# Mutating a nanobody against an archaeal glyoxalase

The surface this nanobody covers on its target, an archaeal glyoxalase, is mostly helical. Methionines and a phenylalanine form a greasy patch, charged side chains line its rim, and a neighbouring strand offers a tyrosine and a glutamate.

Target sequence: MKHPVYHSCVLLVEDVEKSKHFYNVVLGQKIVMDFGENLGFEGGLAIWNKDYALNLIFHENAKKLNVGTNNLEIYFETEDLDDLYERLVKENVTVIHPITEPPWGQRGFRIRDPDGHIVEFGEPMETTVRRLNMQGLSLEEIAKKSMMPMEFIKMALNKQ

Starting nanobody: QVQLQESGGGLVQAGGSLRLSCAASGSIRYIILMGWYRQAPGKEREFVAGITRSGSFMYADSVKGRFTISRDNDTVYLQMNSLKPEDTAVYYCAAFLRFPRRNSDYKFYWGQGTQVTVSS

Backbone model:
């Protein structure tokens, strides 16, 4: 049986140059295809001019549409979570919530992109494990909290 | 689903070297750890070496200083130097997968194994 192959998720954006700057320059995402009103980043995220896209898809019905922004989120990981948060705040991005630590220990925060799409940043689990260890948790306590296998925890703590 | 393809096994004399490779395909975005296990006849499968996505690594004491694990994108290598008859086993590539978001357990996937035979 042949199934469709995932290619990309396309964000419809008001201002392509503003979104390009945000994802490429501010977030460091590599552009792999650029057609002006439509461009793609390495990993499958893409942006497309909203007005152009809606007119192409819906024709005369395009102007009747409300486009929601709270029904998906885009997830990135960074080892430098605090540094990124501070840089984004200085860029005056809309912060949904600051850096928080949920019960499993993986810190993260959420912002809005230029069009109001939810973007989440989280730390890699290796960073979480190292932080929990520095806070004094045993390997067993880290395993229970983080839900990571003991081999992963030992590797994260056994730096060479 | 992840598919693991091992290669590089074979017959070698004691003191020799072999390089195993394991190429991962499929749902590779969820892989957080890859590694090598081995199973000699009549023995339980044992950990040999592992490497995380970020490059942290660990070795079993029995292979430290002789084996080197490395990673190039979705392929993991095990360079095995100064091989001993005690290293004779079927070597299995393994991958550990987890969703980056909560509520997911982890899954372990195995390759089919590759035979390494070290003669005296």

Numbering runs sequentially along each chain rather than by an antibody scheme. All structures and binding effects here are computed, and none is an experimental result. Each mutant is built on the current lead, the best design so far, and compared with it.

## S54D, S56G and N103P

The predicted binding outlook for S54D/S56G/N103P is positive. In CDR2, S54 and S56 start out hydrogen bonded to target E126, with S56 also bonding to R130. Those bonds go, but D54 forms salt bridges with target R130 and K159, which plausibly outweigh its closeness to the acidic E79 and E126. Binder F57 gains a backbone hydrogen bond to target N158, and in CDR3, P103 rests against target W104 and M147, where asparagine only grazed M147. The three share the credit, and this becomes the current lead.

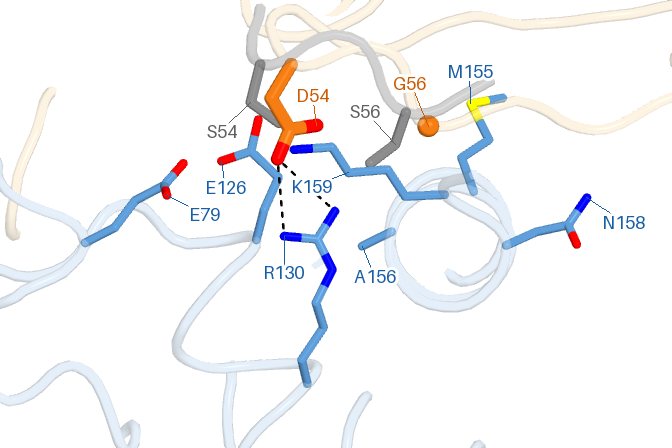
S54D and S56G near target E126, R130 and K159, with old side chains gray, new ones orange and target residues blue. Here and below, any dashes link polar atoms that lie close in one sampled model; a bond that most other predictions lack is treated as absent in the text.

## I32L and L33Y

Within the binder, I32L and L33Y together increase predicted affinity. Both sit in CDR1, facing the greasy patch. I32 contacts target F152, while L32 also reaches M125 and M148. L33 contacts target M155, while the tyrosine ring spans both F152 and M155. Fuller coverage of nonpolar surface is the likely reason, and both mutations carry forward.

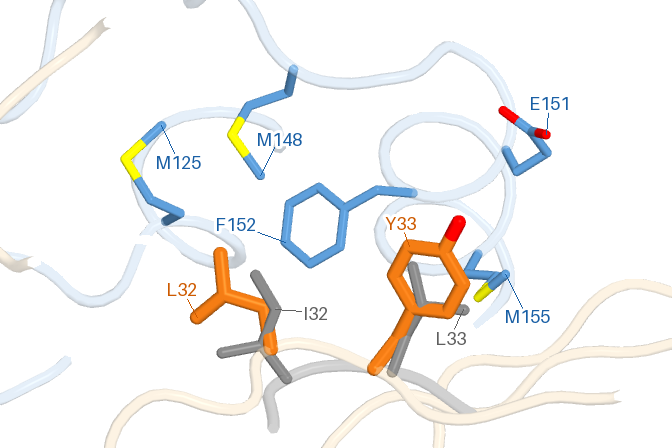
I32L and L33Y beside target M125, M148, F152 and M155.

## Y33G, G50R and F96Y

Against the target, Y33G/G50R/F96Y is predicted to perform far worse than the current lead. No reliable bound structure emerges, so any explanation is inferred from the old contacts. Glycine removes the ring covering target F152 and M155, arginine puts a long, charged side chain near M155, and Y96 adds a hydroxyl to the CDR3 ring lying on target M148 and P149.

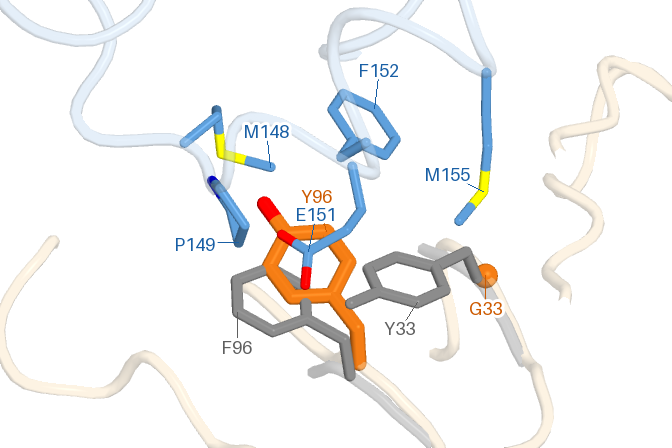
F96Y and Y33G laid onto the earlier design's pose, near target M148, P149, F152 and M155.

## R29K, Y33S and I51E

Modelling suggests that with R29K, Y33S and I51E the binder loses a great deal of affinity, and its placement becomes uncertain. In the current lead, R29 only skims target G43, and I51 only skims M155. Losing the Y33 ring is an obvious suspect, although glutamate at the normally inward-facing position 51 could also unsettle the nanobody.

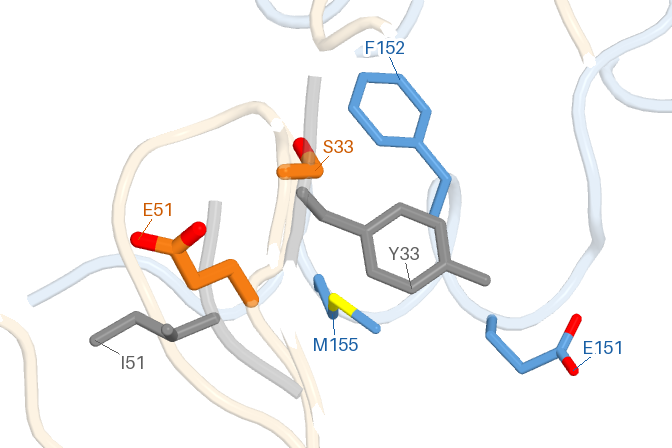
Y33S and I51E laid onto the earlier design's pose, with target E151, F152 and M155.

## D54T and F96H

The D54T/F96H mutant's modelled engagement with the target weakens. T54 and binder T52 hydrogen bond to target E126, but the salt bridges to R130 and K159 disappear. The smaller, more polar H96 keeps target P149 and loses M148. The new hydrogen bonds apparently do not repay these losses.

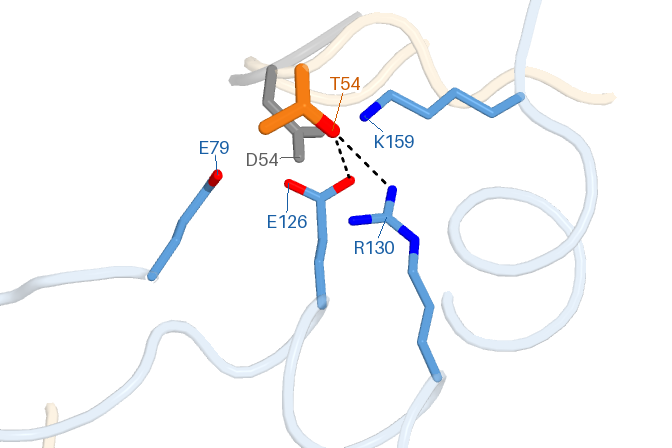
D54T among target E79, E126, R130 and K159.

## G56D and P103L

G56D with P103L gives a much worse predicted binder. G56 only brushes the target, whereas D56 forms a salt bridge with target R130 and contacts M155 and K159. Meanwhile binder D54 loses its bridge to K159, and framework F47 leaves target M155. L103 still touches target W104, as proline did. The added aspartate may disrupt a loop that glycine suits, so a new salt bridge need not be a net gain.

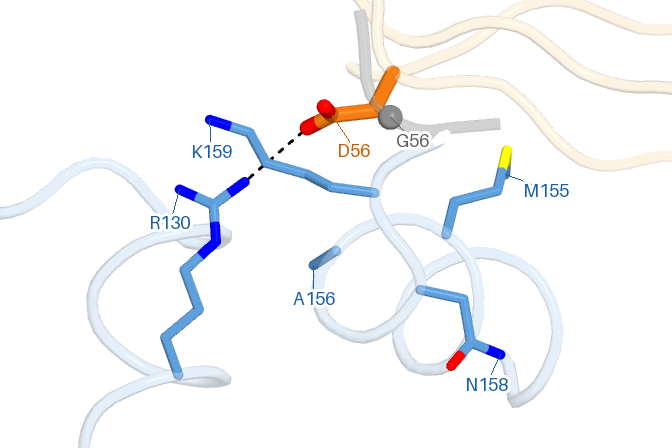
G56D near target R130, M155 and K159.

## T52K, G56H and M58W

For T52K/G56H/M58W, the computed binding outlook is strongly negative, with no dependable docking arrangement. All three enlarge CDR2 residues close to the target: T52 lies against target F152 and M155, G56 grazes M155, N158 and K159, and M58 contacts K154. Crowding is a reasonable guess, as is the cost of putting lysine against nonpolar surface.

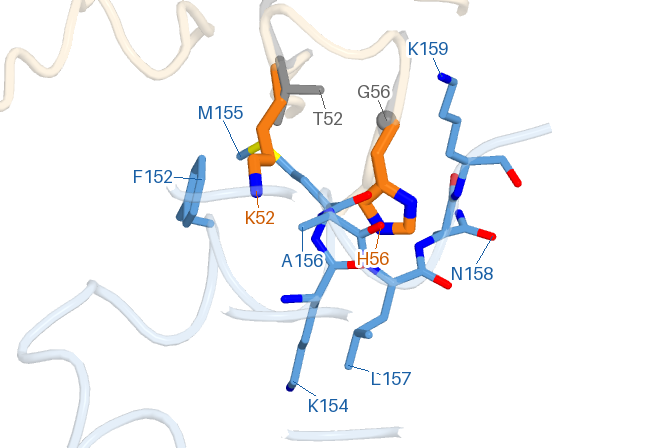
T52K and G56H laid onto the earlier design's pose, near target F152, M155, N158 and K159.

## G50M and F96I

G50M and F96I sharply decrease the binder's predicted affinity and leave its position unresolved. Methionine needs room where glycine sat just beside target M155, and branched isoleucine replaces the flat ring on target M148 and P149. Both newcomers are hydrophobic, which suggests that shape matters as well as greasiness.

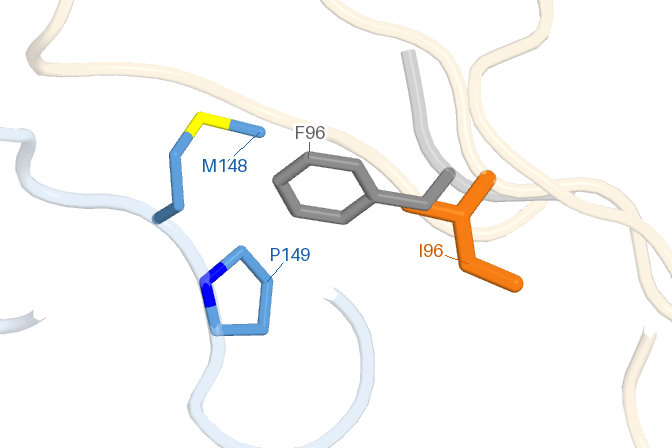
F96I beside target M148 and P149.

## Y33W, R98Y and P103M

Y33W/R98Y/P103M performs worse than the current lead in the prediction. W33 keeps tyrosine's contacts with target F152 and M155 and adds E151. In CDR3, Y98 retains target M125 and M148 but lacks arginine's hydrogen bond to the S146 backbone. M103 gives up proline's contact with target W104, and binder R101 slips off target Y75. The CDR3 losses look the likelier cause, though tryptophan is not tested alone.

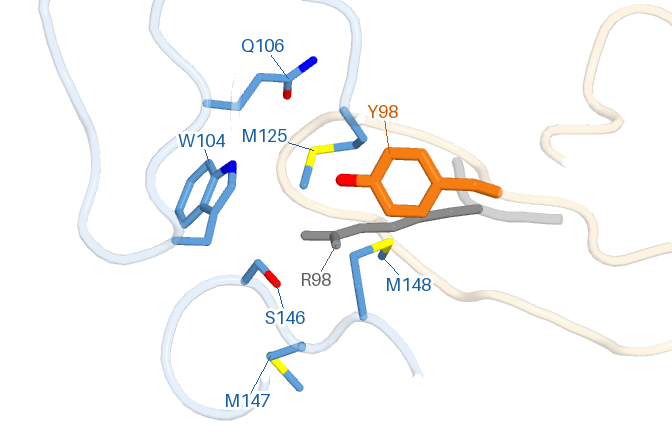
R98Y near target M125, S146 and M148.

## G50Y, M58E and R101W

With G50Y, M58E and R101W, modelling points to a large loss of affinity and cannot settle on a complex. Tryptophan cannot reproduce R101's salt bridges with target E73 and E120. E58 might have complemented target K154, the neighbour of M58, but no such benefit is visible. Every mutant that enlarges G50 fares this badly, hinting at tight space near target M155, although each carries other mutations.

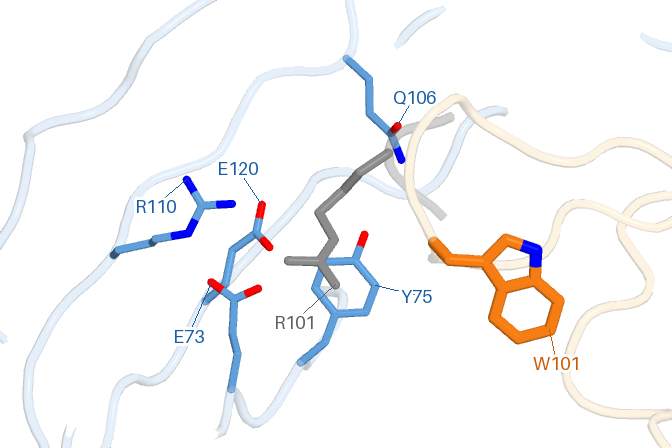
R101W laid onto the earlier design's pose, with target E73, Y75, R110 and E120.

## R29K, D54W and P103V

Predicted engagement fades for the R29K/D54W/P103V mutant. W54 spreads over target E77, E79, P124 and E126, but forfeits aspartate's salt bridges with R130 and K159. V103 only just reaches target W104, where proline sat snugly, and K29 makes no lasting contact. A broad ring on a mostly acidic surface seems a poor trade for paired charges.

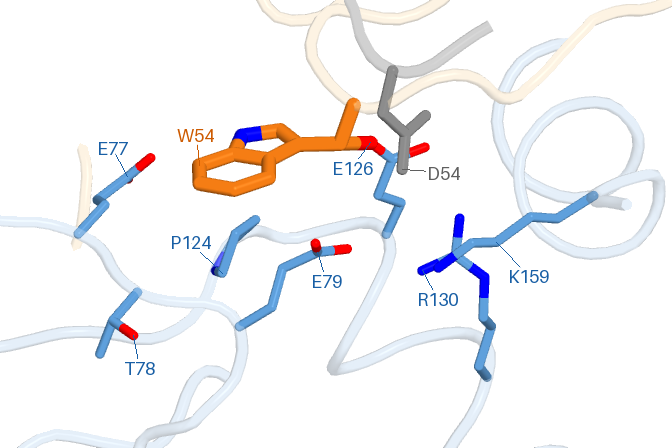
D54W near target E77, E79, P124, E126, R130 and K159.

## P100E, R101L and S104R

P100E, R101L and S104R make a worse binder by prediction. E100 loses proline's contact with target Y75, and binder R104 holds on to nothing where serine skimmed target M147. L101 stays on Y75 and gains a backbone hydrogen bond to target W104, but cannot pair with E73 or E120. Losing those salt bridges probably outweighs escaping arginine's repulsion from target R110.

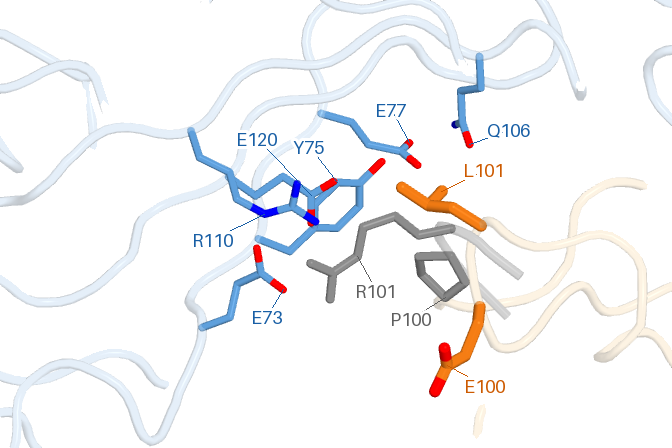
R101L and P100E near target E73, Y75, R110 and E120.

## F57T, M58A and P100G

The modelled binding outlook for F57T/M58A/P100G is favorable. F57 leans on target N158 and Q160, with a backbone hydrogen bond to N158. T57 bonds to N158 more extensively, both backbone to backbone and through its side chain. A58 contacts target K154 and M155, where methionine reached only K154, and binder Y33 gains a hydrogen bond to target E151. G100 lets go of target Y75, while binder R101 gains a backbone bond to target W104.

Smaller side chains may let the loops settle closer, though no mutation is isolated. This is now the current lead.

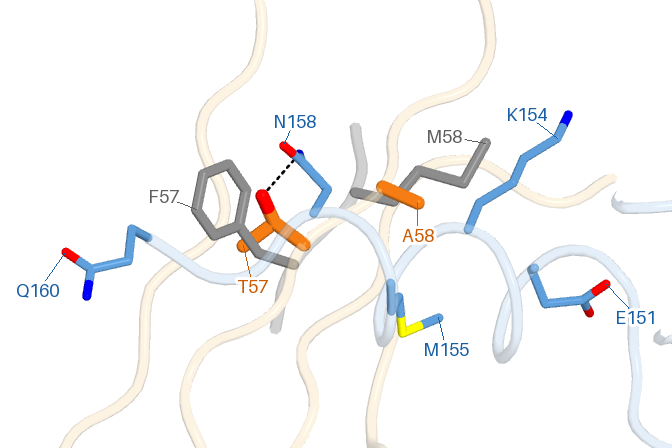
F57T and M58A beside target K154, M155, N158 and Q160.

## D54E, G56D and R98N

Introducing D54E, G56D and R98N greatly lowers expected affinity. E54 keeps the salt bridge to target R130 but loses K159. D56 presses on target M155 with no salt bridge, and binder T57 loses its backbone bonds to target N158. As in the earlier G56D mutant, binder F47 leaves M155. The short N98 abandons arginine's contacts with target Q106, M125 and M148, so both CDR2 and CDR3 appear to loosen.

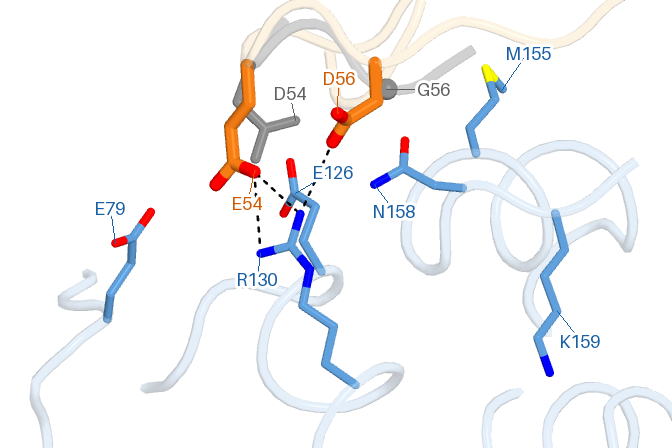
D54E and G56D near target R130, M155, N158 and K159.

## L32T, F96S and P103W

L32T/F96S/P103W is computed to perform far worse than the current lead, with no trustworthy binding geometry. Small polar residues replace the leucine on target M125 and F152 and the phenylalanine on M148 and P149, probably stripping much of the nonpolar interface. Tryptophan may also be too bulky for proline's spot against target W104 and M147.

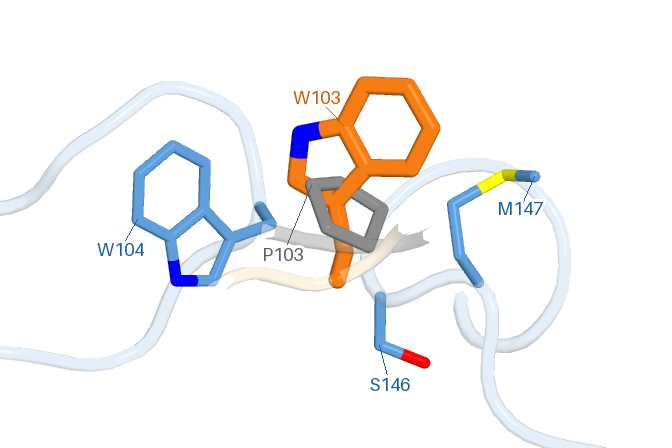
P103W beside target W104, S146 and M147.

## R29K, Y33L and D54E

Modelling indicates a large affinity loss for R29K/Y33L/D54E. L33 still contacts target F152 and M155 but loses tyrosine's hydrogen bond and contact with E151. E54 again bridges to target R130 without K159, and binder T57 drops a hydrogen bond to target N158. K29 stays off the target. Even conservative swaps seem costly when they break these polar contacts.

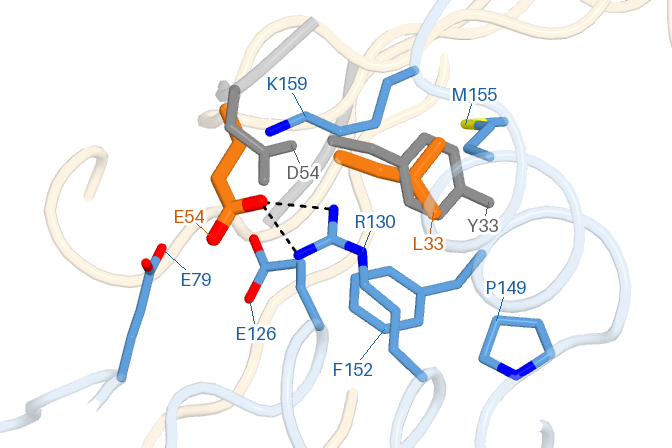
D54E and Y33L near target E126, R130, F152, M155 and K159.

## What this target wants from a binder

The best design overall carries I32L, L33Y, S54D, S56G, F57T, M58A, P100G and N103P. It is predicted to bind far better than the start, with moderate confidence in the modelled interface.

Final nanobody: QVQLQESGGGLVQAGGSLRLSCAASGSIRYILYMGWYRQAPGKEREFVAGITRDGGTAYADSVKGRFTISRDNDTVYLQMNSLKPEDTAVYYCAAFLRFGRRPSDYKFYWGQGTQVTVSS

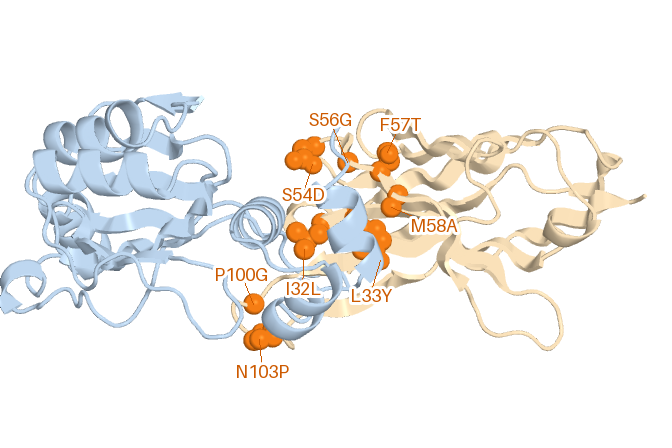
The final complex, with the target pale blue, the binder pale orange and side chains that differ from the start as orange spheres.

Since mutations are tested in groups, the preferences at single positions are inferences. The predictions favor a well-fitted nonpolar center: binder L32, Y33 and F96, supported by F47 and T52, covering target M125, M148, P149, F152 and M155. Tyrosine suits position 33 because it also hydrogen bonds to target E151, as does framework Y37.

At the rim, they favor aspartate at binder 54, which reaches both target R130 and K159, and threonine at 57 for target N158. In CDR3, they favor arginine at 98 for target Q106, M125 and M148, arginine at 101 for Y75 and E120, and compact proline at 103 against W104 and M147.

The predictions also favor keeping glycine at binder 50 and 56 and a small residue at 58. They argue against adding bulk or charge at those positions, shrinking the nonpolar side chains at 32, 33 and 96, or giving up the salt bridges made by D54 and R101.